A nanobody against a TusA family sulfurtransferase

The target is a sulfurtransferase TusA family protein from Thermoprotei: MSSEKKRFTIDLEKEAVTCGGVVAAILTNLKRVKPGEELYVKAGEDQIKELNEILDLLNRHEIIKIITKYSDREYILMRLK

The starting binder is a nanobody of 120 residues: EVQLVESGGGLVQAGGSLRLSCAASGFTLSSYRTYWYRQAPGKEREWVAAILRTGGTLYADSVKGRFTISRDNSKNTVYLQMNSLKPEDTAVYYCNVDKYVGVGIYEEYWGQGTQVTVSS

In silico complex, binder last:
Amino acid sequence: MSSEKKRFTIDLEKEAVTCGGVVAAILTNLKRVKPGEELYVKAGEDQIKELNEILDLLNRHEIIKIITKYSDREYILMRLK
Amino acid sequence: EVQLVESGGGLVQAGGSLRLSCAASGFTLSSYRTYWYRQAPGKEREWVAAILRTGGTLYADSVKGRFTISRDNSKNTVYLQMNSLKPEDTAVYYCNVDKYVGVGIYEEYWGQGTQVTVSS
Repeated sequence: MSSEKKRFTIDLEKEAVTCGGVVAAILTNLKRVKPGEELYVKAGEDQIKELNEILDLLNRHEIIKIITKYSDREYILMRLK
Repeated sequence: EVQLVESGGGLVQAGGSLRLSCAASGFTLSSYRTYWYRQAPGKEREWVAAILRTGGTLYADSVKGRFTISRDNSKNTVYLQMNSLKPEDTAVYYCNVDKYVGVGIYEEYWGQGTQVTVSS
């Protein structure tokens, strides 16, 4: 079993409520994700715009890479820096 | 035509070294991030190393200290120097580049892979 690949999961419908929004939920969870590790993100339909905005920002700053896009609401991300 | 071509794979004894090359044509590598991935038979593909557009380098824990990624912009080529090779490094190694162009979209290219086999 490879021990290098690790995937964290965020359910934004639940965690955005707890964390005070989509952006806060993603940033909080990213603190636990090391470079090369993966983060699975699932959002509600009403969260798509905010999700797109934070993902765009994180991509432009080379913080993440989108590894897989299952839909507009469901992604696997890899932490870069 | 856009192309990524890996080379430098082969058979090597444990403890040996290999240098992989990823040569690009049809585009300029310095505008892209470059990644090395590997996939052993029956396993999921795993990330190995990256060199960011800005030149920063990142490594998976399993190869840190043994592998070095570098970029030569004048040759439009990225290298993976693999030292102290182990049988568990045996895999097909893939070069991947991307550039983020906004709205969750990447310009992305993959090479066809090069086999590295490390014998004990």

The site takes in helical target residues such as D56 and N59, a loop at E62, strand residues from I64 to K69 and at M78, and the chain's end around L80. It mixes charged side chains with nonpolar patches, and the nanobody meets it with its three CDR loops and part of its framework. Both chains are numbered sequentially, with no antibody numbering scheme. All structures and outcomes here are computed predictions, not measurements. Each design is built from the current lead, initially the starting binder, and compared with it.

The first design changes Y to M at position 100 in CDR3. The tyrosine hydrogen-bonds to target D56 and lies against D56, N59 and R60. Predicted binding is reduced. Methionine still touches D56 and N59 but loses R60 and the hydrogen bond, while binder R53 picks up a bond to the target's R60 backbone. A flexible side chain with no hydrogen-bond donor probably suits this polar surface less well.

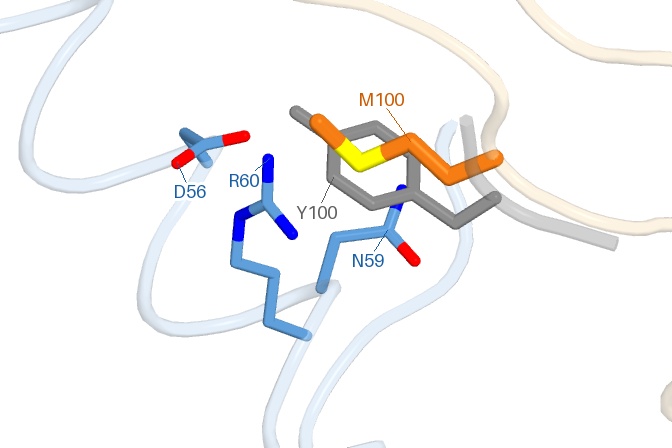
Y to M at position 100 beside target D56, N59 and R60, with the old side chain gray, the new one orange and target residues blue. Throughout, dashed lines are the polar contacts of just the one model drawn; the text follows the consensus of the predictions, so the two can differ.

Two CDR1 mutations come next, R to L at position 33 and Y to E at position 35. The arginine rests against target E62 and L80, and the tyrosine against K65 and M78. Together they are predicted to be very harmful, and the binder can no longer be placed reliably. Losing a positive charge near E62 or burying a negative one near M78 could be responsible, but the effects cannot be separated.

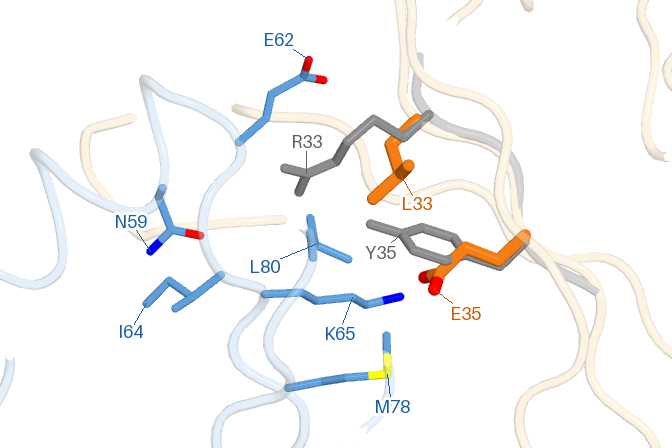
R to L at position 33 and Y to E at position 35, overlaid on the earlier pose, with target E62, K65, M78 and L80.

Position 33 is then changed alone, from R to Y, again replacing the side chain that touches target E62 and L80. Predicted binding is sharply reduced, with no dependable pose. A rigid, neutral ring seems a poor substitute for a long, positive side chain beside a glutamate.

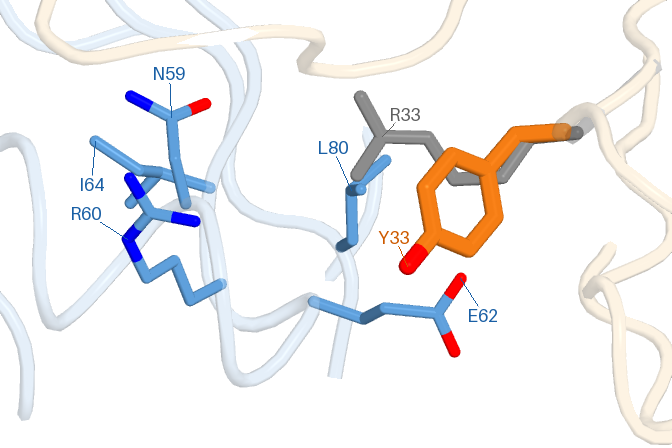
R to Y at position 33, overlaid on the earlier pose, with target N59, E62 and L80.

In CDR3, D to N at position 98 replaces an aspartate that forms a salt bridge with target K65. The mutation is expected to hurt. Asparagine only grazes the lysine, and binder E108 loses its own salt bridge to it, though binder R33 gains a bond to the target's N59 backbone. Since the two side chains are similar in shape, the missing charge is the likely cause.

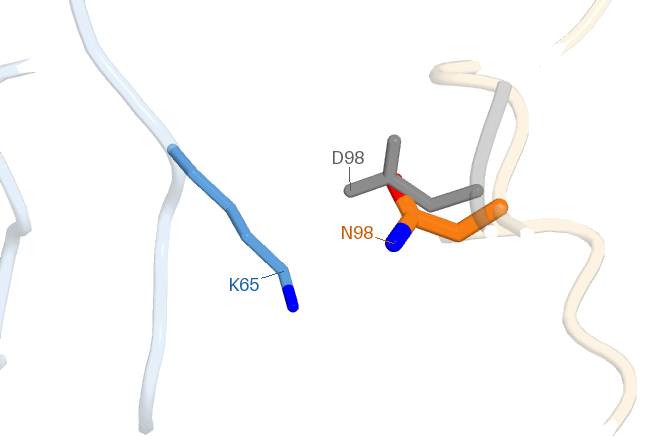
D to N at position 98, with target K65.

In CDR2, L to I at position 52 alters a side chain that lies against target E62. Predicted binding is reduced. Isoleucine keeps that contact and binder L58 newly touches target P35, so the contacts do not explain the loss.

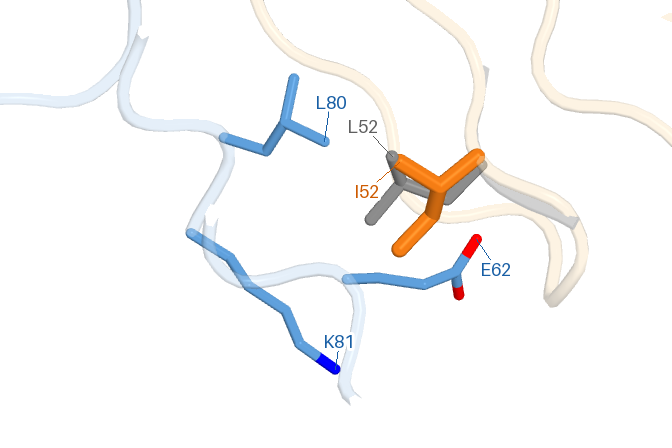
L to I at position 52, with target E62, L80 and K81.

The next design shortens the same neighbor of target E62, with L to A at position 52. This is expected to hurt badly, and no reliable complex emerges. A methyl group may leave unfilled the space that leucine occupies.

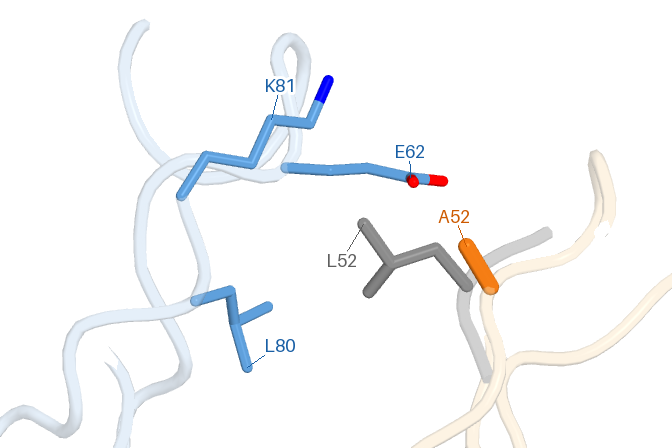
L to A at position 52, with target E62, L80 and K81.

R to K at position 53 changes a residue that touches target E62 and hydrogen-bonds to it through the binder's main chain. The mutation is predicted to be harmless, but brings no clear gain and is not kept. Lysine retains both interactions, as might be expected when the charge is conserved and the bond comes from the backbone.

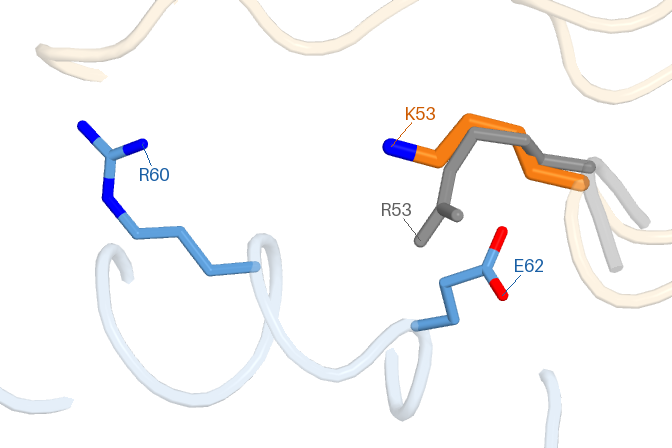
R to K at position 53, with target R60 and E62.

L to Y at position 52 puts a large ring in place of the leucine beside target E62. Predicted binding is greatly reduced, and the pose becomes uncertain. With smaller, larger and differently branched replacements all faring worse, this position appears to select for leucine's shape.

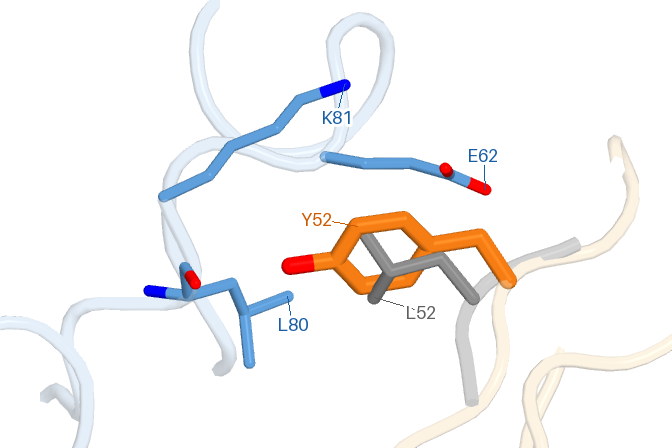
L to Y at position 52, with target E62, L80 and K81.

Back in CDR3, Y to D at position 106 removes a tyrosine that contacts target N59 and I66, hydrogen-bonding to the former and to the backbone of the latter. Predicted binding is improved, and this design becomes the current lead. Aspartate keeps only the bond to N59. Elsewhere, binder R33 bonds to the target's N59 backbone, binder Y35 reaches target L80, and binder R53 no longer leans on target E62. Removing the bulky ring may let the surfaces settle together more comfortably.

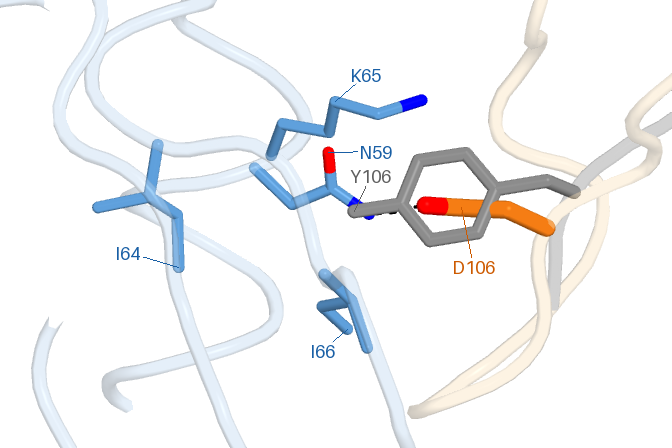
Y to D at position 106, with target N59, I64, K65 and I66.

D to V at position 106 then replaces that aspartate, the partner of target N59, with a nonpolar residue. This is predicted to be helpful, and valine is carried forward. It gives up the hydrogen bond and nestles against target I66. Binder Y100 also reaches I66, and the backbone of binder V103 bonds to target D56 and K69. The latest contacts gained by binder R33 and Y35 disappear, as does one between binder W47 and target P35. The series suggests that a compact side chain suits position 106, preferably one matching the nonpolar I66.

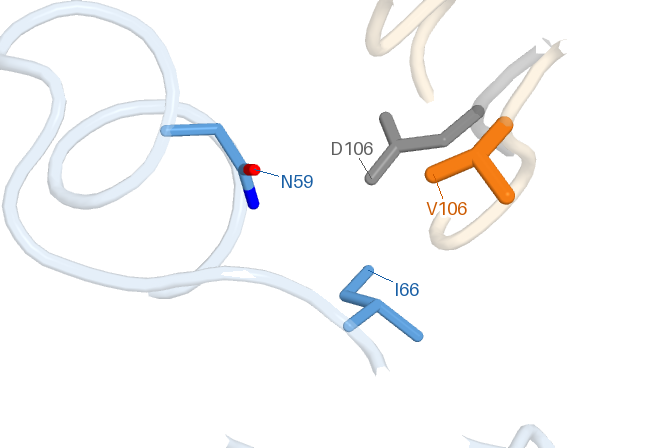
D to V at position 106, with target N59 and I66.

Y to F at position 35 removes the hydroxyl from the ring lying against target K65 and M78. Predicted binding is essentially unchanged, and the current lead stays. Phenylalanine keeps those contacts and adds target L80, while binder R33 loses its contact with L80 and its bond to target N59. The hydroxyl appears dispensable.

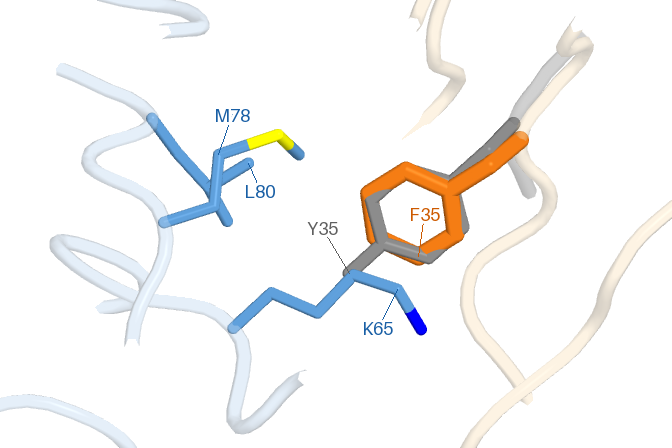
Y to F at position 35, with target K65, M78 and L80.

The next mutation is R to P at position 33. In the current lead, this arginine touches target E62 and L80 and hydrogen-bonds to N59 and the I64 backbone. The change is predicted to be severely harmful, leaving no trustworthy pose. Proline may distort the loop and, like the other replacements here, lacks arginine's charge and far-reaching donor groups.

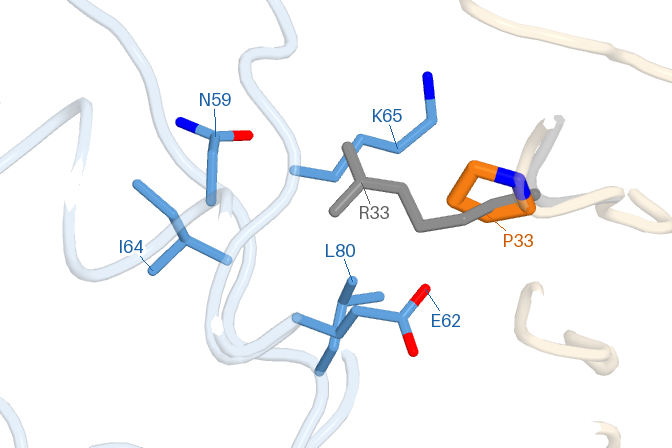
R to P at position 33, overlaid on the earlier pose, with target N59, E62, I64 and L80.

I to V at position 105 trims a CDR3 residue that only brushes target K69. Predicted binding is about the same, and the mutation is not retained. Valine is equally peripheral, so the missing carbon probably matters little.

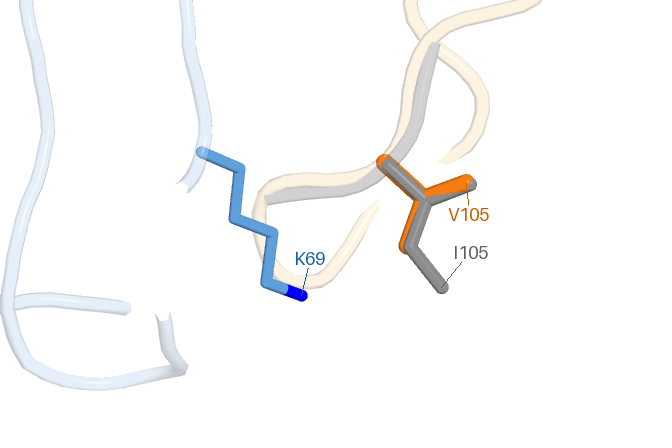
I to V at position 105, with target K69.

Another design pairs S to D at position 31 with V to I at position 103. The serine has no consistent target contact, while the valine's backbone bonds to target D56 and K69. The pair is predicted to be harmless, with no clear benefit, and is not adopted. The aspartate likewise finds no steady partner, and isoleucine keeps the bond to D56 but not to K69. Neither position seems to depend much on its side chain, though they were only changed together.

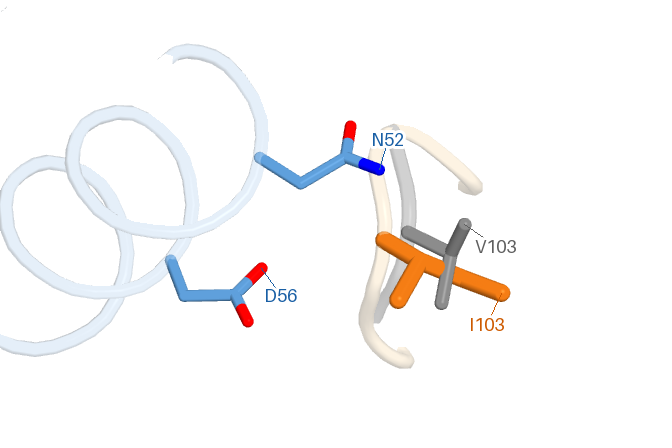
V to I at position 103, with target N52 and D56.

R to H at position 53 revisits a residue now engaging target E62 only through the binder's backbone. Predicted binding is effectively unchanged, so arginine stays. Histidine preserves that bond, leans against E62 and adds a side-chain hydrogen bond to it. Such a bond may earn little if it merely replaces one to water.

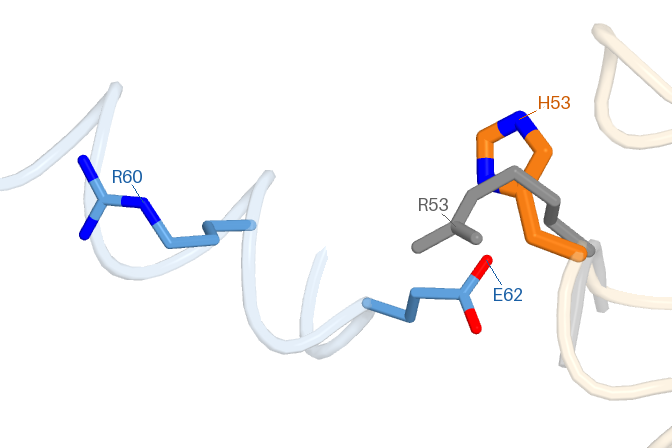
R to H at position 53, with target R60 and E62.

R to L at position 53 is then combined with L to T at position 58, both in CDR2. The arginine supplies the backbone bond to target E62, and the leucine rests on target L80. The pair is expected to help, and both mutations enter the current lead. Binder L53 keeps the backbone bond and lies against E62, while binder T58 hydrogen-bonds to the L80 backbone. In the framework, R45 gains a backbone bond to target K5 and W47 regains target P35. Binder Y35 shifts from target M78 to L80, binder R33 leaves L80, and binder D98 loses its salt bridge to target K65. Threonine's new bond is a plausible contributor, but neither mutation can be credited alone.

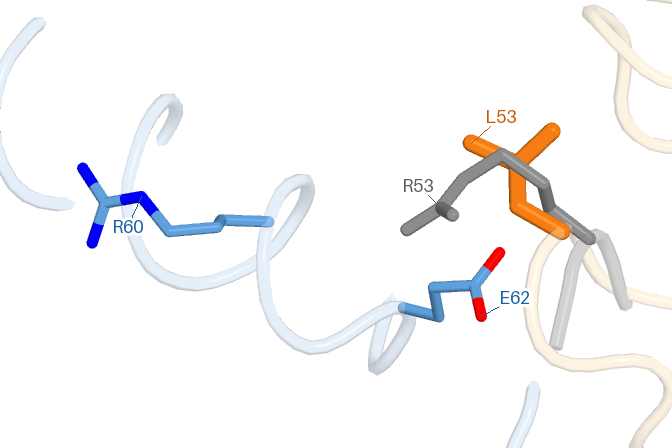
R to L at position 53, with target R60 and E62.

L to V at position 53 shortens the leucine now lying against target E62. Predicted binding is largely unchanged, and leucine is retained. Valine loses the side-chain contact but keeps the backbone bond, while binder R33 returns to target L80 and binder D98 recovers its salt bridge to target K65. That backbone bond persists in every variant at position 53, which may explain the position's tolerance.

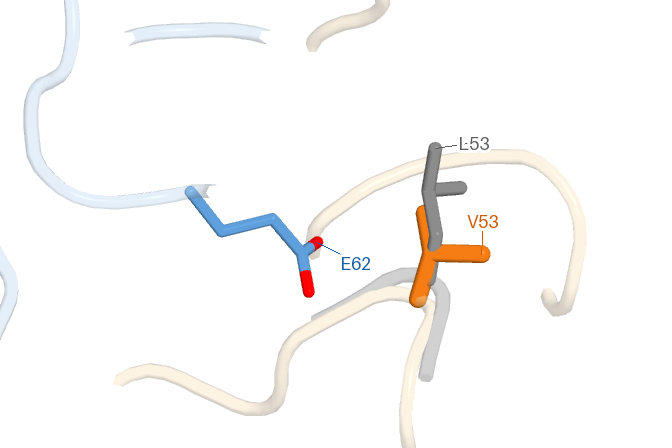
L to V at position 53, with target E62.

The best design overall carries R to L at position 53, L to T at position 58 and Y to V at position 106. Its predicted binding is greatly improved over the start, and its interface is modelled with confidence.

Its sequence is: EVQLVESGGGLVQAGGSLRLSCAASGFTLSSYRTYWYRQAPGKEREWVAAILLTGGTTYADSVKGRFTISRDNSKNTVYLQMNSLKPEDTAVYYCNVDKYVGVGIVEEYWGQGTQVTVSS

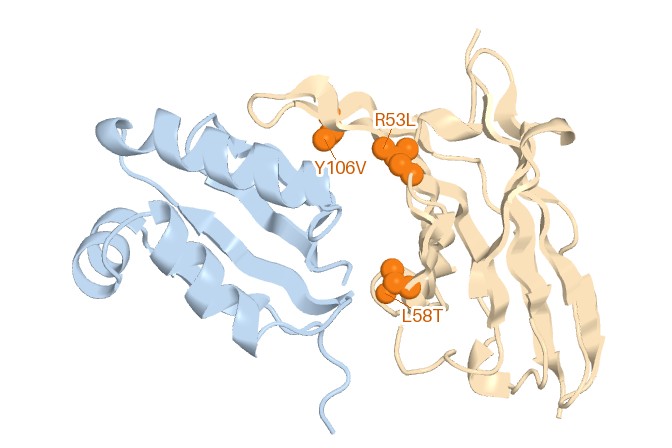
The final complex, with the target pale blue, the binder pale orange and side chains that differ from the start as orange spheres.

For this target, the predictions favor a binder with arginine at position 33, reaching target N59, E62 and the I64 backbone, and leucine at position 52 against E62. They favor tyrosine at position 100, bonding to target D56, and a compact nonpolar residue at position 106 against target I66. Target K65 is best met by the polar group of binder N96, D98 and E108, with aspartate preferred to asparagine at position 98 even though its salt bridge comes and goes. Either tyrosine or phenylalanine serves at position 35, and binder W47, never varied, covers target P35, G36 and M78. Threonine at position 58 offers a bond to the target's L80 backbone and is favored together with leucine at position 53. Positions 53 and 103 work mainly through their backbones and, like the peripheral 31 and 105, tolerate the substitutions tried. The predictions argue against replacing binder R33, reshaping L52, neutralizing D98, exchanging Y100 for methionine, or keeping a bulky ring at position 106.